The target was the putative type II restriction enzyme MjaVIP (mjaVIRP) from Methanocaldococcus jannaschii.

Target sequence: MLHFGGFIMEINHISKILEKEREEYIRNKVEEYLKQGFSKDDAVNKANQSWRTYIGHRIQDVIYNLLKKFLKDSGLKVTTDKALNNRNLPEELDKVKRLIAINYGEYLFLPDADVIVYKVENNDIKIIAIISVKNSFRERRFETTYWKLKLKESPVTSHIKVFLATPDKDNEISYKCPNGKPKKMRIILEYELDGIYFLKEDFEETEKAKHFGKIVEDIIEISKKL

Starting minibinder sequence: SDREKLAEQTIEFAEYLIRLAEEHLEQGKPKFAIEWLEIAVRLLQDALELARKNNLDELAERIEKLIERAKELIERAEKIKES

Predicted complex (target, then binder):
């Protein structure tokens, strides 16, 4: 298998580029909310919330487009939770939705999966991986691990790999504590998930914690075993 | 053909980045457009090197044209930034 060394490095820069938009985005949003009549404090709070939504969606869109283009020639397809929540789903996507859904008695819920990788063989759909995209861990720190545990409970979904993709903007899981021990959140995420893929250059690398550019190769390799 | 596939995949992703940069230019954000375009150019240069090493002449010509287009957009964005 052939790799561009430069390609791996360019992928790690994407999150850095996205963060450069933050100051201008927030300034423009504060102005917009002030014109709507919000106080300065409320406008700032709303602008920060808007940024978190914007940056999350942008990172997800970049990841979706990257995976879609680099996995296509390996017979792998990519969709998103947004696409699965549309009304009037094509039959193929309706099957994908059913295959990842979690049963809670009378109710059926989708995992919080931002990007879903699957393959189609002989009219059968096999879910390969779901990727959760998180810019920071301020809220819902362990949601991804909860969904991994739920997927493990059923023989139908237990094979699905659950990955976390993150720039880890606030360095909440990138580095060890001063005492040399990994941070508690990092320990739990790394133990429970199948991989953590960092959209930055500097972090504590392990067998499960890698540069994001490695994710395409890992997914292709996993798909060959299924 | 694996090297040709990788070059083509890289081109498609660079084209996505160029479209993202064009979106930023339409929004009057030339400095962010330049950031995306510079990444696209570097990716295309890597793909060009691969294509040339493997004697993929038609693909190399396509890549060269895309690099030219991306650099023209950078020049346009630089002028807008300084206006």
């Amino acid at each position: 298998m052939l790799h561009f060394g430069g390609f791996i490095m360019e992928i790690n820069h994407i999150s850095k580029i996205l963060e450069k938009e933050r100051e201008e985005y927030i300034r423009n949003k504060v102005e917009e909310y002030l014109k709507q009549g919000f106080s300065k404090d409320d406008a700032v709070n709303k602008a920060n919330q808007s940024w978190r939504t914007y940056i999350g969606h942008r990172i997800q869109d970049v990841i979706y487009n990257l995976l879609k283009k680099f996995l296509k020639d390996s017979g792998l397809k990519v969709t998103t939770d947004k696409a699965l929540n549309n009304r009037n789903l094509p039959e193929e996507l309706d099957k994908v939705k059913r295959l990842i859904a979690i049963n809670y008695g009378e109710y059926l819920f989708l995992p919080d999966a931002d990007v879903i990788v699957y393959k189609v063989e002989n009219n059968d759909i096999k879910i390969i991986a779901i990727i959760s995209v998180k810019n920071s861990f301020r809220e819902r720190r362990f949601e991804t691990t909860y969904w991994k545990l739920k997927l493990k409970e059923s023989p139908v979904t237990s094979h699905i790999k659950v990955f976390l993709a993150t720039p880890d903007k606030d360095n909440e899981i990138s580095y060890k504590c001063p005492n040399g021990k990994p941070k508690k959140m990092r320990i739990i995420l790394e133990y429970e998930l199948d991989g953590i893929y960092f959209l930055k250059e500097d972090f504590e690398e392990t067998e499960k914690a890698k540069h994001f550019g490695k994710i395409v190769e890992d997914i292709i390799e996993i798909s060959k075993k299924l | 053909s694996d090297r040709e596939k990788l070059a083509e995949q890289t081109i498609e992703f660079a084209e996505y980045l160029i479209r993202l940069a064009e979106e930023h230019l339409e929004q009057g954000k030339p400095k962010f457009a330049i950031e995306w375009l510079e990444i696209a150019v570097r990716l295309l240069q890597d793909a060009l090197e691969l294509a040339r090493k493997n004697n993929l002449d038609e693909l190399a010509e396509r890549i060269e044209k895309l690099i030219e287009r991306a650099k023209e957009l950078i020049e346009r964005a630089e002028k807008i930034k300084e206006s």

All structures and effects were computed rather than measured, by predicting and comparing interfaces.

## Trial 1: L6W

Carrying L6W, the design was predicted to be a weaker binder than the starting sequence, which remained the baseline. In binder helix 1, L6 had rested against target L2, H3 and F70, whereas tryptophan met target F4 and F70. Binder F13 lost contact with target F70, and binder Y16 lost its hydrogen bond to target D61, suggesting that the bulky ring disturbed the seating of the helix.

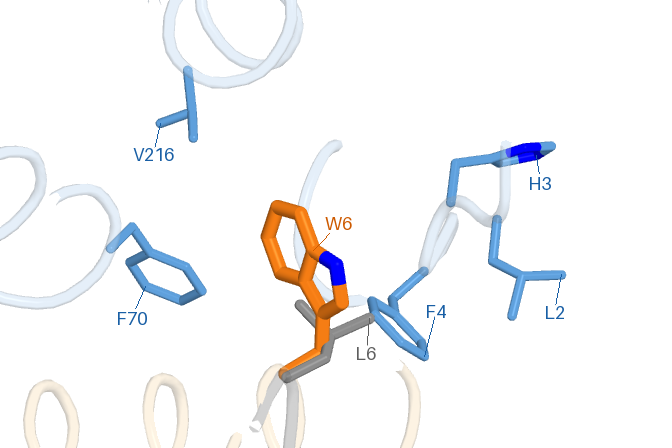
L6W is shown with target L2, H3, F4 and F70, with the old side chain gray, the new one orange and target residues blue. Here and below, any dashes link polar atoms that lie close in one sampled model; some don't hold up in repeat predictions, and the text doesn't count them.

## Trial 2: D46E

With D46E applied, predicted binding was enhanced, and the variant became the baseline. In binder helix 2, aspartate had only grazed target G6 and F7, while glutamate, one methylene longer, lay against F7. The added reach apparently outweighed the cost of approaching the like charge of target E10.

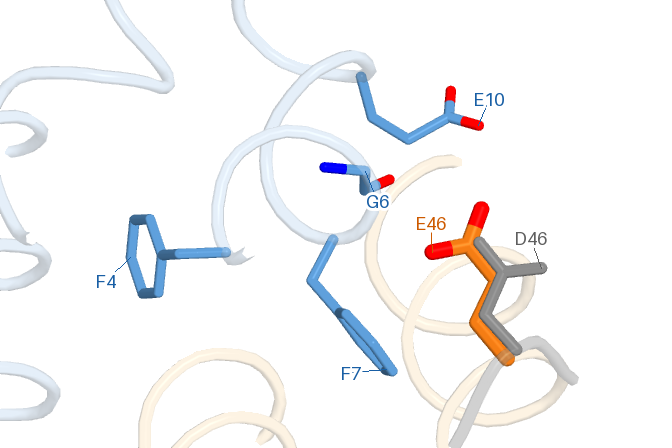
D46E is shown with target F4, G6, F7 and E10.

## Trial 3: Q9W and H24W

In the modelled complex, the Q9W/H24W variant bound far less favorably than the baseline and was set aside. In binder helix 1, Q9 had contacted target K69 and F70 and hydrogen-bonded to D73, while binder H24 had brushed target Y54 and R58. Neither tryptophan could be placed reliably, so the contacts could not explain the loss or assign it to one edit.

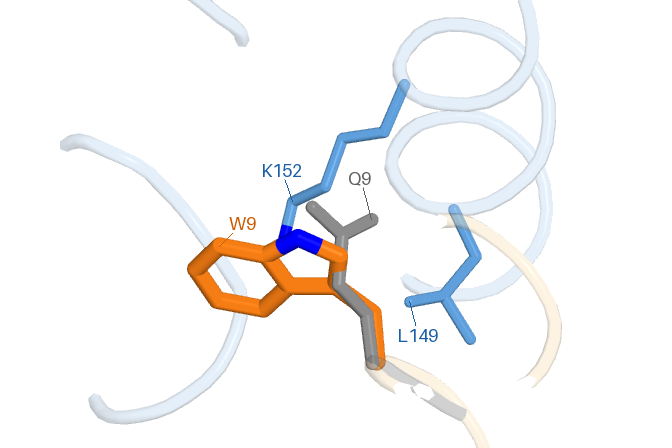
Q9W is shown with target L149 and K152, with the old binder laid onto the new pose.

## Trial 4: T10I

T10I on the binder left predicted binding about level with the baseline and was not kept. In helix 1, threonine had touched target F7, whereas isoleucine touched target F70. Exchanging one aromatic partner for another may have offered little net benefit.

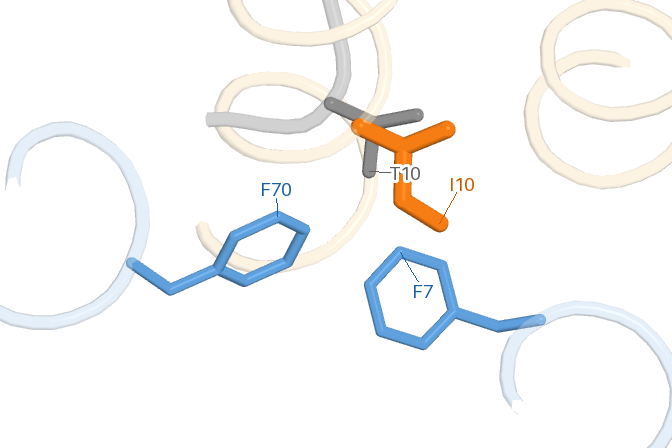
T10I is shown with target F7 and F70.

## Trial 5: I39H

The I39H variant was computed to bind about as strongly as the baseline and was not adopted. In binder helix 2, isoleucine had scarcely reached target E10 and I17, while histidine lay against target E10 and H13 and hydrogen-bonded to both. However, the binder shifted, and its L6 and Q9 lost their packing against target F70, possibly offsetting the new bonds.

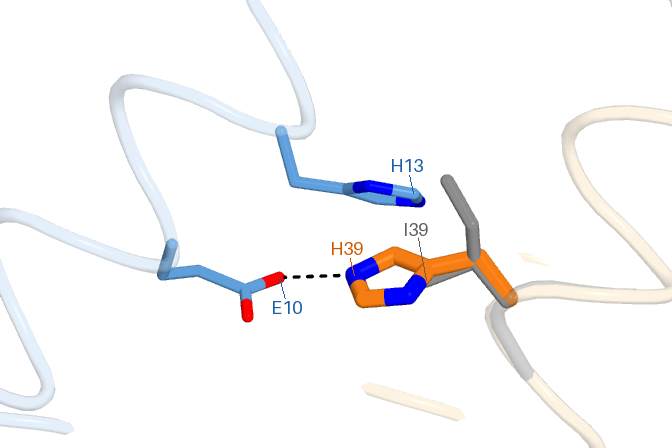
I39H is shown with target E10 and H13, with the old binder laid onto the new pose.

## Trial 6: R3V

For R3V, binding was expected to hold, and the baseline stayed unchanged. Arginine and valine, near the start of binder helix 1, each made only glancing contact with target L2. The positive charge therefore seemed to contribute little.

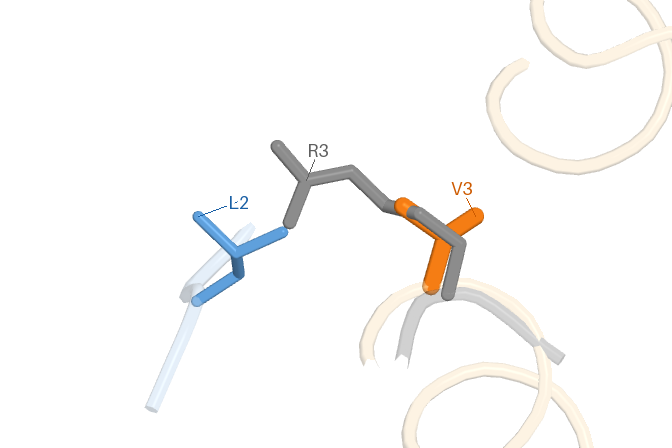
R3V is shown with target L2.

## Trial 7: R3L

Carrying R3L, the design was predicted to bind more weakly than the baseline and was dropped. Faint contact with target L2 gave way to faint contact with target M1. Amid other rearrangements, binder L6, L20 and L43 lost contact with target F70, R58 and E10, respectively. Because valine had been tolerated, these wider changes were a likelier cause than the removal of arginine.

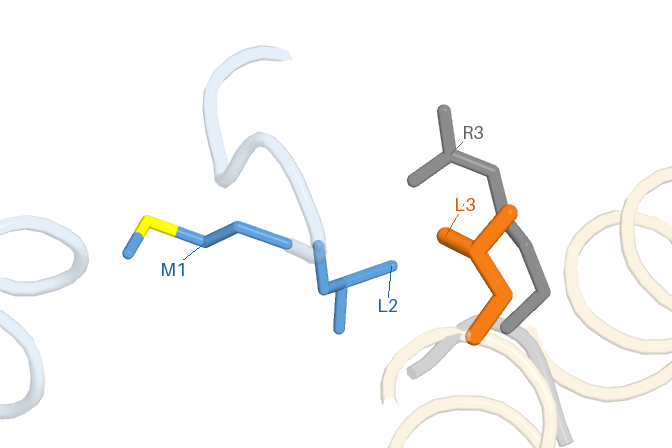
R3L is shown with target M1 and L2.

## Trial 8: I39L and E46M

With I39L and E46M applied, predicted binding was greatly enhanced, and both helix 2 edits entered the baseline. Leucine settled against target E10 and I17, which isoleucine had only skimmed. Methionine kept glutamate's contact with target F7, added target G6 and E10, and removed a negative charge beside E10. Closer nonpolar packing and relief of repulsion plausibly both helped, although neither edit was tested alone.

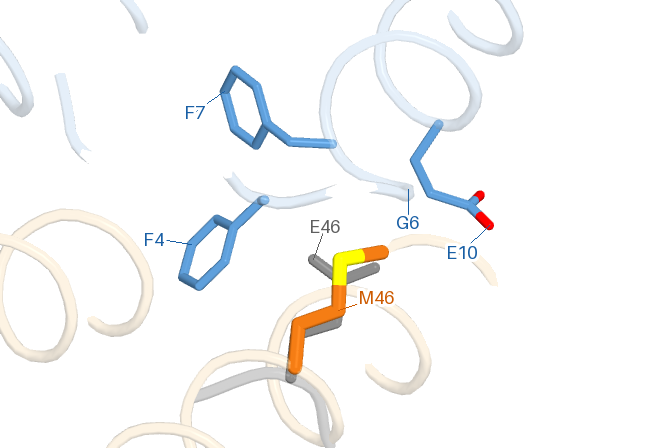
E46M is shown with target F4, G6, F7 and E10.

## Trial 9: Q9I

In the modelled complex, the Q9I variant bound far less favorably than the baseline, so glutamine stayed. Binder Q9 had contacted target K69 and F70 and hydrogen-bonded to the F70 backbone and to D73. Isoleucine still touched target F70 and D73, but its hydrocarbon side chain could form neither bond, which probably accounted for much of the loss.

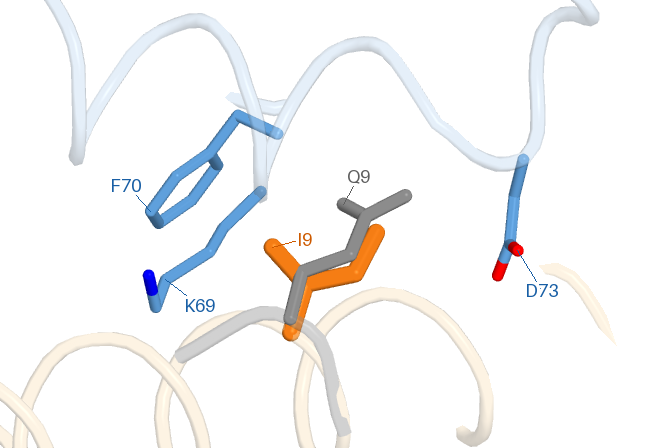
Q9I is shown with target K69, F70 and D73.

## Trial 10: H24N

H24N on the binder left predicted binding essentially flat against the baseline and was not carried forward. Histidine had hydrogen-bonded to target E21, whereas the shorter asparagine found no consistent partner. Either that bond mattered little, or new contacts elsewhere, such as binder F13 with target I14, compensated.

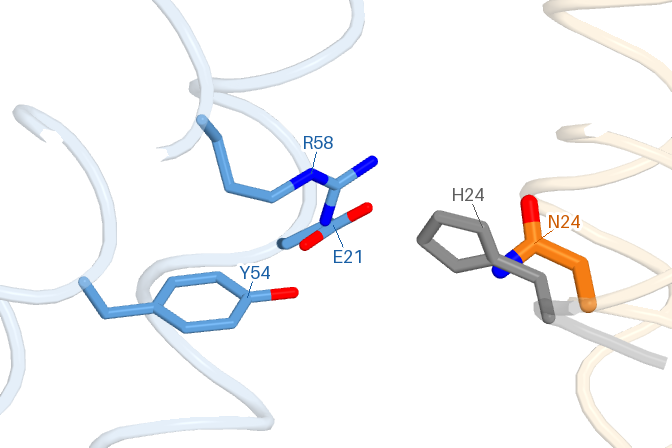
H24N is shown with target E21, Y54 and R58.

## Trial 11: T10L and H24Y

The T10L/H24Y variant was computed to bind more strongly than the baseline and replaced it. Binder T10 had only marginally reached target F70, while leucine engaged both target F7 and F70, a suitable aromatic setting for a nonpolar side chain. Tyrosine, like histidine, hydrogen-bonded to target E21, but also rested against it and bonded to target R58. The gain could not be divided between the edits.

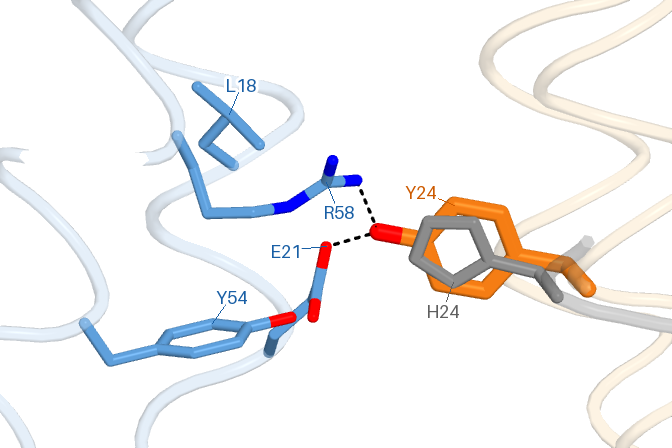
H24Y is shown with target L18, E21, Y54 and R58.

## Trial 12: Q9W

For Q9W alone, binding was expected to fall, and the baseline was retained. Tryptophan preserved glutamine's contact with target F70 and a hydrogen bond to target D73, but lost the bond to the F70 backbone. Keeping a hydrogen-bond donor may explain why it cost less than isoleucine had, although the baselines differed.

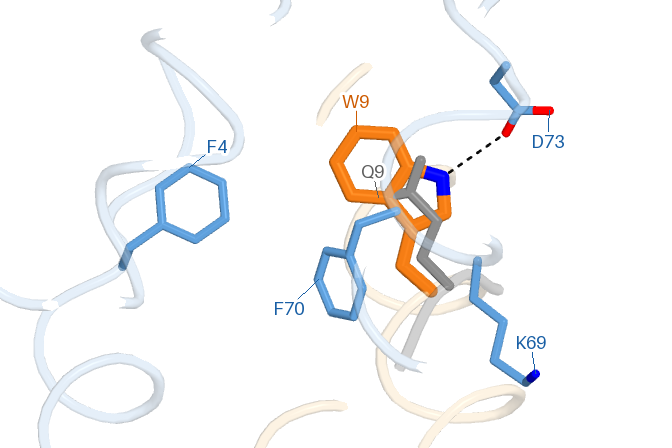
Q9W is shown with target F4, K69, F70 and D73.

## Trial 13: L10F

Carrying L10F, the design was predicted to bind much like the baseline, and leucine stayed. Both side chains lay against target F7 and F70, suggesting that the aromatic ring added little to the packing leucine already supplied.

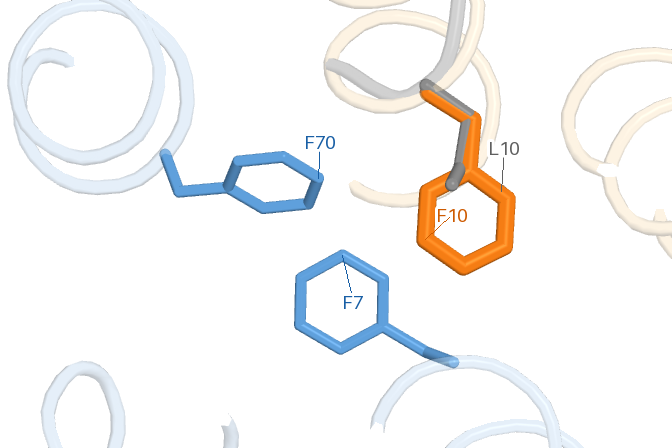
L10F is shown with target F7 and F70.

## Trial 14: E49T

With E49T applied, predicted binding was maintained, and the edit was not kept. In binder helix 2, glutamate had lacked a stable target partner. Threonine met target L2, as did binder M46 and L50. These contacts at the target's N-terminus apparently added little, perhaps because chain ends tend to be mobile.

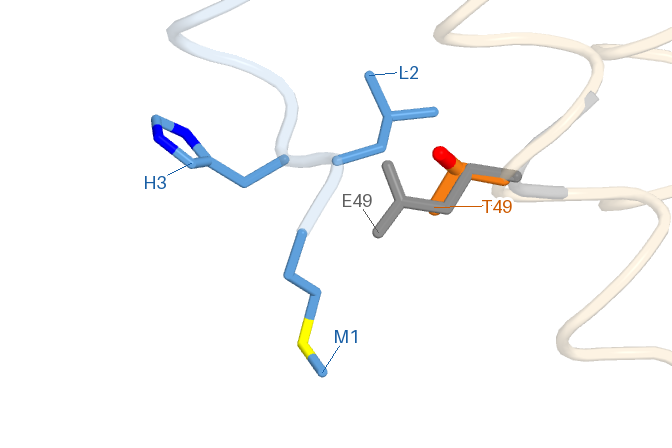
E49T is shown with target M1, L2 and H3.

## Final design

The best design carried T10L, H24Y, I39L and D46M, the last by way of D46E. It was predicted to bind far more strongly than the start, with a confidently modelled interface.

Final sequence: SDREKLAEQLIEFAEYLIRLAEEYLEQGKPKFAIEWLELAVRLLQMALELARKNNLDELAERIEKLIERAKELIERAEKIKES

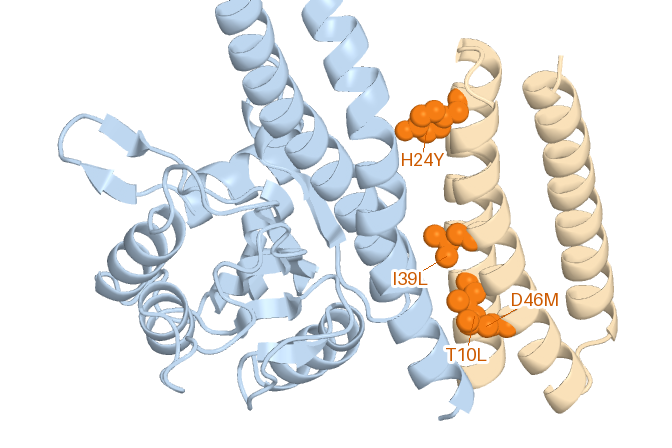
The final complex is shown with the target pale blue, the binder pale orange and the side chains that differ from the start as orange spheres.

## What the predictions favored

The predictions favored two binder helices presenting a nonpolar center to the target's largely helical site. Binder L10 covered target F7 and F70, binder F13 met target V62, N65, L66 and F70, and binder W36 met target I14, I17 and L18, although F13 and W36 were never varied. Around target E10, the favored pair was binder L39 and M46, both uncharged and able to reach the surface.

Polar side chains flanked this center. The clearest preference was for glutamine at binder position 9, hydrogen-bonded to target D73 and the F70 backbone. Binder Y24, favored together with L10, bonded to target E21 and R58. Binder E12, K31, E35 and R42, all untested, formed salt bridges with target K72, E24, K20 and E10, respectively.

Extra contacts at the target's N-terminus brought no predicted gain. On the binder, the predictions disfavored isoleucine or tryptophan at position 9, tryptophan at 6, leucine at 3, and a short acidic side chain at 46.